# Shaping a minibinder against an EthD domain protein

The target was an EthD domain-containing protein from Microbacterium: MATSLFIVHTNPVEGRESEFEDWYTNRHLADVVAIPGFVRARRYRLADAQFAPLADFRYAAVYEIDGDPADAMRALRHALKAGLEVSSSMAQPVYATVYEPITEWVTEQHT

The starting design was a 79-residue helical minibinder: MPTAEELIRAAEELLDKFEEKLDRGFRSREEIEEMLEELEEIARAFERYFEDDDVNPDAYRLWYLIGWLAQYLREELRR

Structure prediction before any mutation:
Amino acid sequence: MATSLFIVHTNPVEGRESEFEDWYTNRHLADVVAIPGFVRARRYRLADAQFAPLADFRYAAVYEIDGDPADAMRALRHALKAGLEVSSSMAQPVYATVYEPITEWVTEQHT
Amino acid sequence: MPTAEELIRAAEELLDKFEEKLDRGFRSREEIEEMLEELEEIARAFERYFEDDDVNPDAYRLWYLIGWLAQYLREELRR
């Protein structure tokens, strides 16, 4: 039940935004979820509402990992080596980090 | 001057070496520094290749992965 998160912050190459969105949304997200250890994912766009007005990335993809995140990262590296498509419309740098759960989901109690 | 194919194969071999060392654990800072140097050398070769030709998707994805692993090793050396 408690999954780890792999969070990938990205920007499109200027002028290639539609190509980036099409590739990421229609191919990349599913391609990564098909890799052993990844169980689901969602893409997010930087919101207008921010706690502080500092943001370097316009998009994030959140992947849930079931099991040891080291195994999932090894599988992802293997997939990248073996031919996982990476669009050149994705700008460098990319910021990607794995987080492990340290609590259960905390929810509001309803009566 | 390596072809795209030769560079891709060299990168794949280096990546196999990286995975072996990661599984075993790096033995010393010197071993990490040596691996980082190899990754950076191949990354520079890819970057020169991209300057001369259209982007090869296979070369691009390997260059991307190599860059990420080089950054990982740089962070390890800072600890």

The site combined a helical stretch of the target, carrying Arg74, Arg77, Leu80 and Lys81, with loop residues running from Gly83 to Val94. At the start, the binder's first helix faced the positive charges, with Asp16, Glu19 and Asp23 forming salt bridges to Lys81, Arg77 and Arg74, respectively. Its third helix lay against Arg77, Leu80 and the loop.

Every structure and binding outcome here is a computational prediction, and none comes from an assay. Each variant was built on, and compared with, the best design up to that point, called the baseline.

## 1. Arginine in place of Ala10

Ala10, in the binder's first helix, had no lasting contact with the target. Arginine in its place was predicted to neither help nor hurt binding. The longer side chain found no steady partner on the target either, which probably explains the indifference. The starting design remained the baseline.

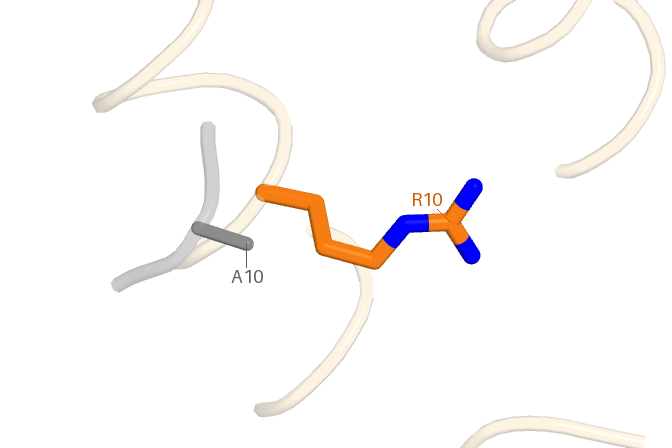
Arginine in place of Ala10, with the old side chain gray and the new one orange; target residues, blue in these close-ups, are too distant to appear. In every panel, a dashed line is a polar contact in that particular model; only those that persist from model to model count as bonds in the text.

## 2. Phenylalanine in place of Leu22

Leu22, also in the first helix, only grazed the target's Arg77. Putting phenylalanine there left the expected binding about the same. The ring did settle against Arg77, and aromatic rings often pair well with arginine, but the fuller contact apparently added little. The mutation was not kept.

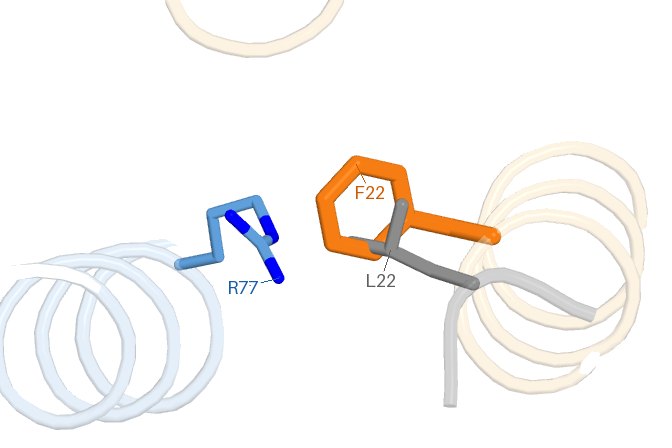
Phenylalanine in place of Leu22, beside the target's Arg77.

## 3. Arginine in place of Ala4

Ala4 sat near the beginning of the first helix, with no steady hold on the target. With arginine there, predicted binding was better than the baseline's, and this variant took over that role.

Arg4 made no steady target contact itself. Elsewhere, the binder's Tyr64 came to rest on the target's Leu80, while the binder's Leu69 lost touch with Arg77. The effect may have been indirect, and these contacts do not clearly account for it.

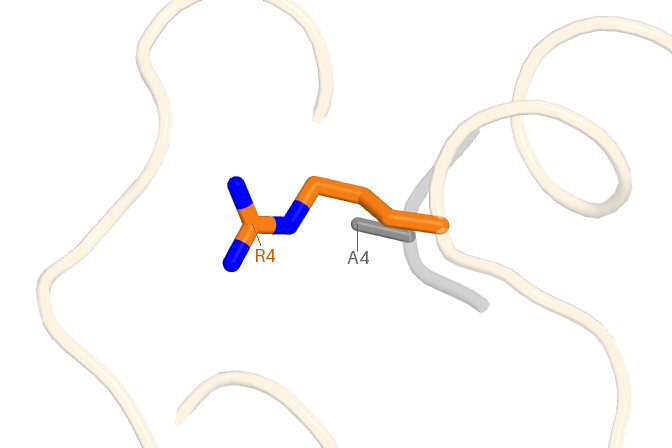
Arginine in place of Ala4, with no target residue near enough to show.

## 4. Phenylalanine in place of both Leu22 and Leu62

Leu22 brushed the target's Arg77, and Leu62, in the third helix, brushed Leu80 and Lys81. With both phenylalanines introduced, the computed affinity fell, and the pair was dropped.

Neither ring engaged firmly: Phe22 skimmed Arg74 and Arg77, and Phe62 skimmed Lys81. The binder's Arg61 gained contact with Leu84 and its Trp68 with Leu76 and Leu80, while its Glu12 left Lys81. The added bulk may have shifted how the helices sat. Phe22 had been neutral on the earlier baseline, which casts suspicion on Phe62, but that mutation was not tested alone.

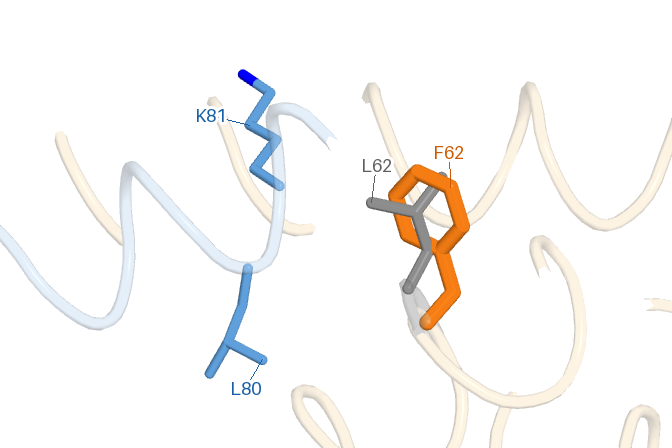
Phenylalanine in place of Leu62, near the target's Leu80 and Lys81.

## 5. Methionine in place of Tyr60

Tyr60, in the third helix, lay across Val86, Ser87 and Ser88 of the target's loop. The methionine variant was predicted to bind less tightly than the baseline and was set aside.

Met60 reached only Ser88. The binder's Tyr64 also lost its contact with Leu80, though it gained a hydrogen bond to the backbone of Met90. A broad, flat ring probably covers this stretch of loop better than a narrow, flexible chain can.

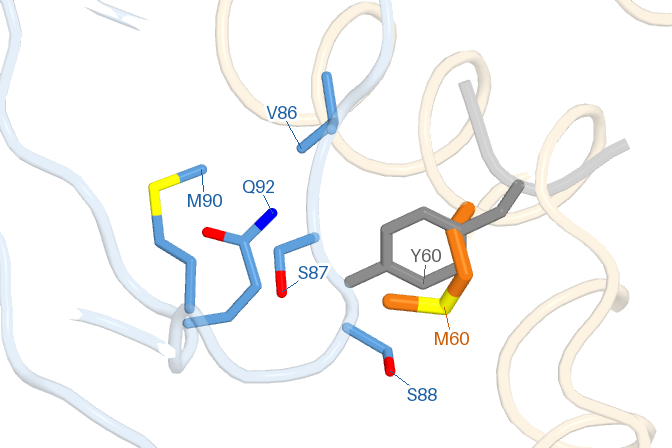
Methionine in place of Tyr60, with target residues Val86, Ser87, Ser88, Met90 and Gln92.

## 6. Aspartate in place of Glu19

Glu19, in the first helix, both rested against the target's Arg77 and formed a salt bridge with it. Modelled binding strength with aspartate was far lower than for the baseline, so the glutamate stayed.

Aspartate has the same charge on a side chain one carbon shorter. It formed salt bridges with Arg77 and Lys81 but no longer packed against Arg77, and the binder's Glu12 lost contact with Lys81. The charges may have settled into a poorer arrangement in this setting, though the contacts hardly explain so large a drop.

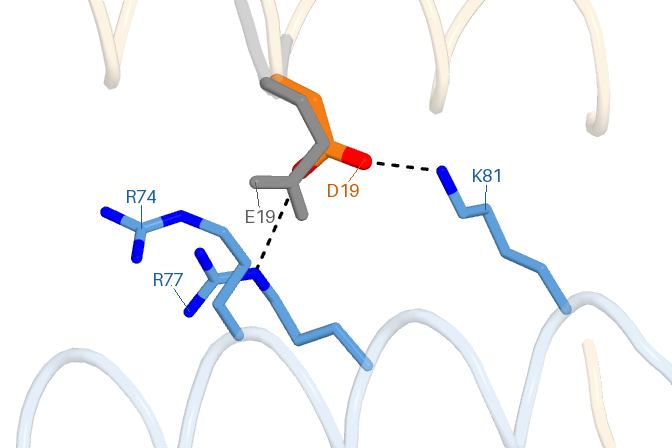
Aspartate in place of Glu19, facing the target's Arg74, Arg77 and Lys81.

## 7. Leucine in place of Glu12 and valine in place of Tyr64

Glu12, in the first helix, leaned on the target's Lys81. Tyr64, in the third, spread over Leu80, Val86, Met90 and Gln92. Together, the two mutations were predicted to help binding, and both entered the baseline.

Leu12 still lay against Lys81, whose long hydrocarbon stem is a reasonable partner for leucine. Val64 touched only Val86, so the design improved even as this position covered less of the target. A smaller residue may have let the third helix sit more comfortably, but the gain cannot be assigned to either mutation alone.

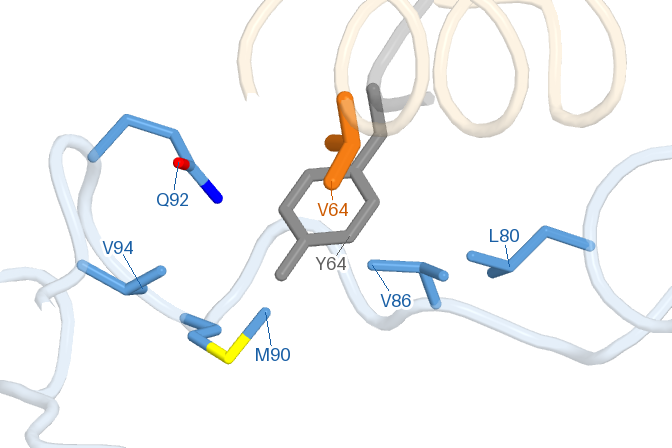
Valine in place of Tyr64, with target residues Leu80, Val86, Met90, Gln92 and Val94.

## 8. Glutamine in place of Leu69

In this baseline, Leu69 of the third helix was back against the target's Arg77. Glutamine there was expected to make binding tighter, and it was carried forward.

Gln69 touched the same arginine. A polar amide is plausibly a better neighbor for a charged, partly exposed side chain than leucine is, although no new hydrogen bond appeared to support that reading.

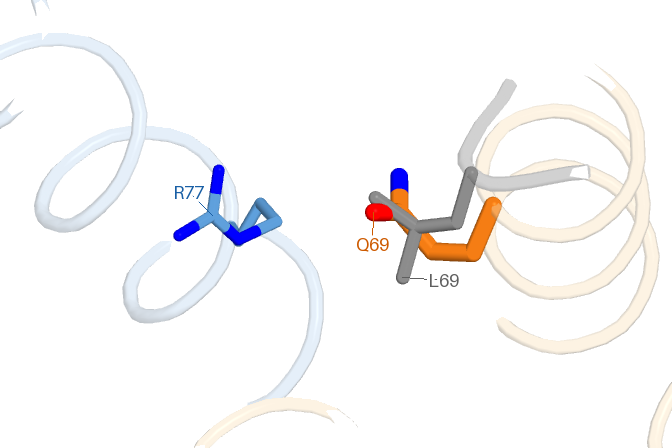
Glutamine in place of Leu69, next to the target's Arg77.

## 9. Isoleucine in place of Val64

The binder's Val64 rested on the target's Val86. Isoleucine, larger by one carbon, gave worse predicted binding than the baseline, and valine was retained.

Ile64 held on to Val86 and also reached Gln92, so the loss was not for lack of contact. Its particular shape may have fitted awkwardly beside the loop.

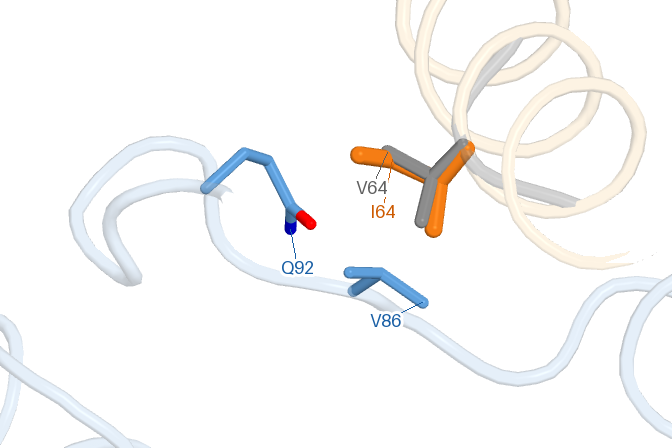
Isoleucine in place of Val64, near the target's Val86 and Gln92.

## 10. Valine in place of Leu12

The binder's Leu12 lay along the target's Lys81. With valine introduced, the computed affinity held steady, and the baseline kept its leucine.

The shorter side chain had no lasting contact with the target. Giving up that contact at no apparent cost suggests that leucine's packing on Lys81 contributed little.

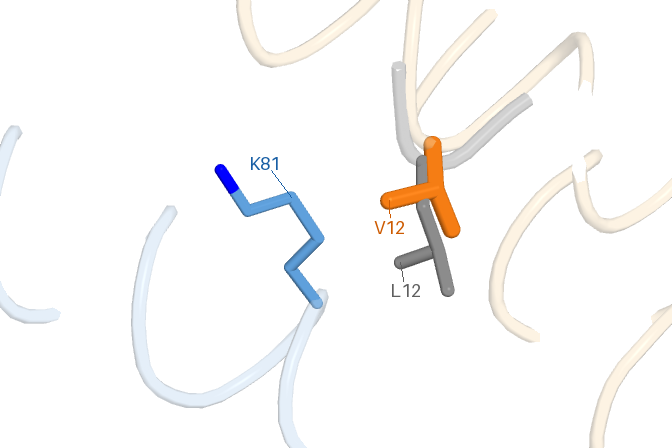
Valine in place of Leu12, near the target's Lys81.

## 11. Threonine in place of Arg61

Arg61, in the third helix, hydrogen-bonded to the backbone of the target's Leu80 and lay against Gly83 and Leu84, where the target's helix gives way to loop. The threonine variant was predicted to bind less tightly than the baseline and was not adopted.

Thr61 touched Leu80 and hydrogen-bonded to the backbone of Val86, but the original contacts gave way, and the binder's Gln69 left Arg77. The end of a helix exposes backbone carbonyls that suit a long, positive hydrogen-bond donor, and threonine was probably a poor substitute.

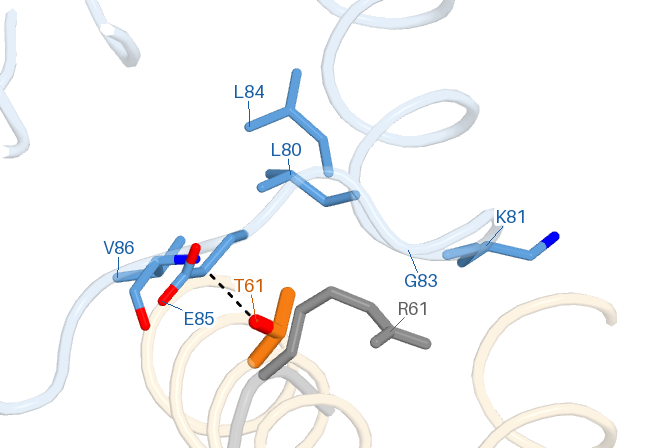
Threonine in place of Arg61, with the target's Leu80, Lys81 and Gly83 through Val86.

## 12. Leucine in place of Val64

This variant returned to the binder's Val64 and its contact with the target's Val86. Modelled binding strength with leucine was level with the baseline, which stayed as it was.

Leu64 touched Val86 and Gln92, just as isoleucine had, so the contacts do not explain why the two fared differently. Leucine branches farther from the backbone and may accommodate its extra carbon more easily.

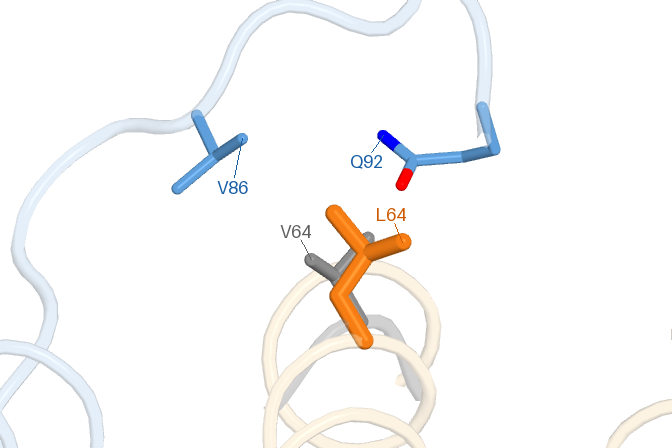
Leucine in place of Val64, near the target's Val86 and Gln92.

## 13. Valine in place of Arg61

The binder's Arg61 linked to the target's Leu80 backbone and rested on Gly83 and Leu84. Valine there was predicted to hurt binding severely and was discarded.

Val61 made hydrophobic contact with Leu80 and Val86, but its side chain cannot form a hydrogen bond. Threonine, similar in shape but able to bond to the target's backbone, had cost less, which suggests that a polar group matters here.

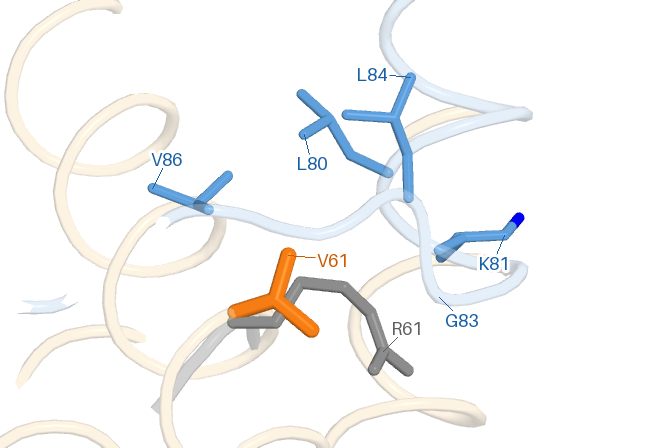
Valine in place of Arg61, with target residues Leu80, Lys81, Gly83, Leu84 and Val86.

## 14. Methionine in place of Leu22

The binder's Leu22 still made only glancing contact with the target's Arg77. Methionine was expected to make no difference to binding, and it was not carried forward.

Met22 was just as loosely engaged, although the binder's Phe18 now rested on Arg77. Together with the neutral result for phenylalanine alone, this suggests a tolerant position at the rim of the interface.

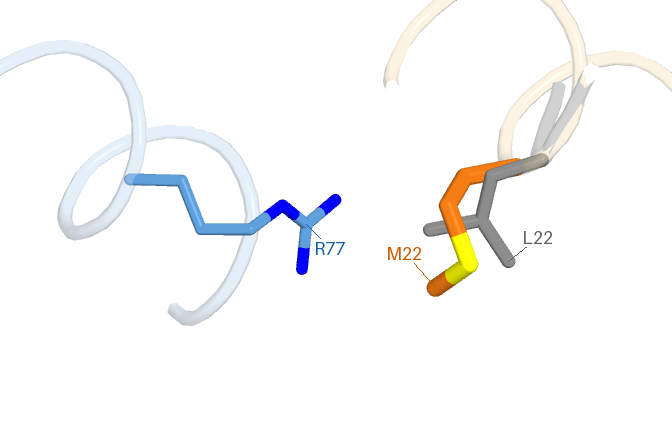
Methionine in place of Leu22, beside the target's Arg77.

## 15. Aspartate in place of Glu19, on the current baseline

The binder's Glu19 still lay against the target's Arg77 and formed a salt bridge to it, but the design had acquired Leu12, Val64 and Gln69 since variant 6. This time aspartate gave better predicted binding than the baseline and was kept.

Asp19 bridged Arg77 and Lys81, exactly as before, so its own contacts do not explain the reversal. One possibility is that removing the negative charge of Glu12 left Lys81 freer to pair with Asp19. Another is that Gln69 changed the surroundings of Arg77. Neither idea was tested separately.

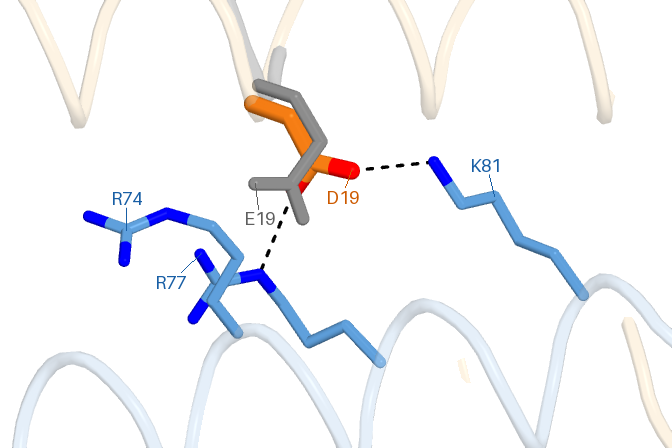
Aspartate in place of Glu19, with the target's Arg74, Arg77 and Lys81.

## 16. Glutamate in place of Arg48

Arg48, in the binder's second helix, had no sustained contact with the target. With glutamate introduced, the computed affinity was essentially unchanged, and the arginine stayed.

Glu48 also remained clear of the target. Although the site is rich in positive charge, a negative charge placed away from it seemed to offer nothing.

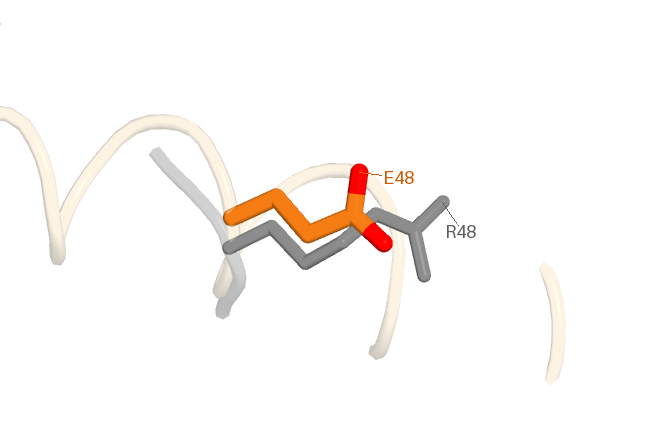
Glutamate in place of Arg48, with no target residue close enough to draw.

## 17. Isoleucine in place of Arg61

In this baseline, the binder's Arg61 lay against the target's Leu80, Gly83 and Leu84 and kept its hydrogen bond to the Leu80 backbone. The isoleucine variant was predicted to bind far less tightly and was dropped.

Ile61 touched Leu80 and Gly83 but lost Leu84 and the hydrogen bond, and the binder's Val64 came away from Val86. Hydrophobic bulk apparently could not replace the polar link. Like threonine and valine, isoleucine also branches close to the backbone, which helices tend to disfavor.

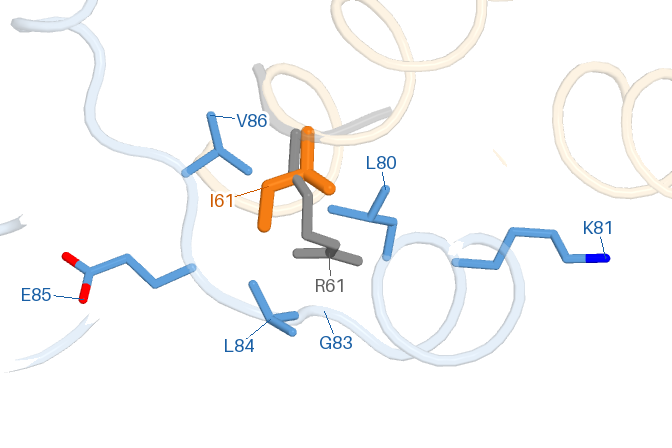
Isoleucine in place of Arg61, with the target's Leu80, Lys81 and Gly83 through Val86.

## 18. Phenylalanine in place of Tyr60

The binder's Tyr60 now rested on the target's Val86 and Ser88. Modelled binding strength with phenylalanine matched the baseline, so tyrosine remained.

Phe60 covered Val86, Ser87 and Ser88. Set beside the loss with methionine, this suggests that the aromatic ring did the work and the hydroxyl was dispensable.

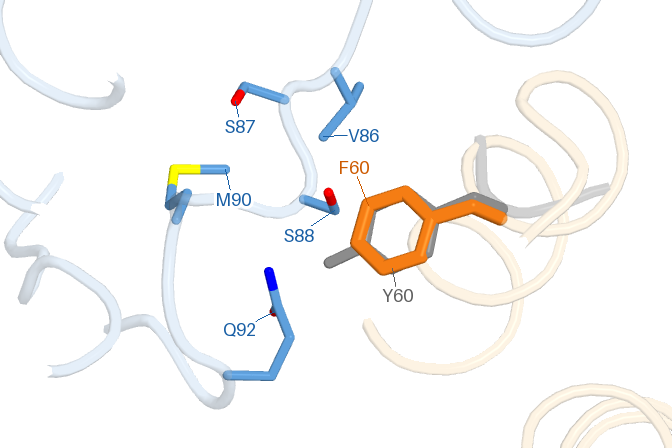
Phenylalanine in place of Tyr60, with target residues Val86, Ser87, Ser88, Met90 and Gln92.

## 19. Tyrosine in place of Leu65

Leu65, in the third helix, sat against the target's Leu80. Tyrosine there was predicted to hurt binding greatly and was not kept.

Tyr65 touched Arg77 and Lys81 as well as Leu80, and the binder's Arg61 picked up contact with Val86. The large, polar-tipped ring probably crowded a snug hydrophobic contact and intruded on the residues that Asp19 was bridging.

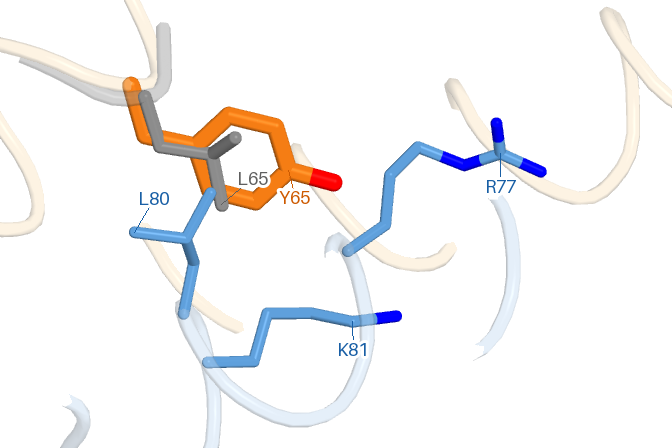
Tyrosine in place of Leu65, against the target's Arg77, Leu80 and Lys81.

## The best design and what this target wants

The best design was variant 15, which carried Arg4, Leu12, Asp19, Val64 and Gln69. It was predicted to bind far better than the starting design, with a confidently modelled interface.

Its sequence was: MPTREELIRAALELLDKFDEKLDRGFRSREEIEEMLEELEEIARAFERYFEDDDVNPDAYRLWVLIGWQAQYLREELRR

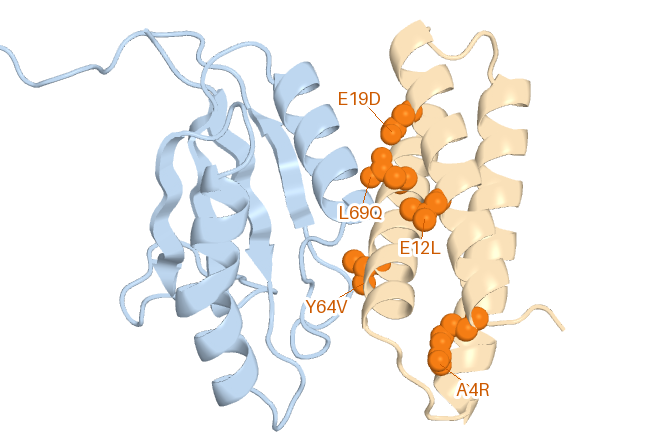
The final complex, with the target pale blue, the binder pale orange and the side chains that differ from the start as orange spheres.

Along the binder's first helix, the predictions favor acidic side chains facing the target's positive charges: Asp16 toward Lys81, Asp19 between Arg77 and Lys81, and Asp23 toward Arg74. Only position 19 was varied among these, and aspartate won there only after other mutations were in place. Leu15 and Phe18 added packing on Lys81 and Arg77, while positions 12 and 22 were forgiving. Away from the interface, Arg4 was favored for unclear reasons.

Along the third helix, the predictions favor an aromatic ring at 60 to cover the loop, and arginine at 61 to reach the Leu80 backbone. They favor valine or leucine at 64 against Val86, leucine at 65 against Leu80, and polar glutamine at 69 beside Arg77. Trp68, never mutated, ended up against Leu80, Met90 and Val94, with a hydrogen bond to Gln92.

The predictions argue against methionine at 60, shorter branched residues at 61, isoleucine at 64, tyrosine at 65 and paired phenylalanines at 22 and 62. Across this site, they favor a side chain that fits its spot over one that simply touches more of the target.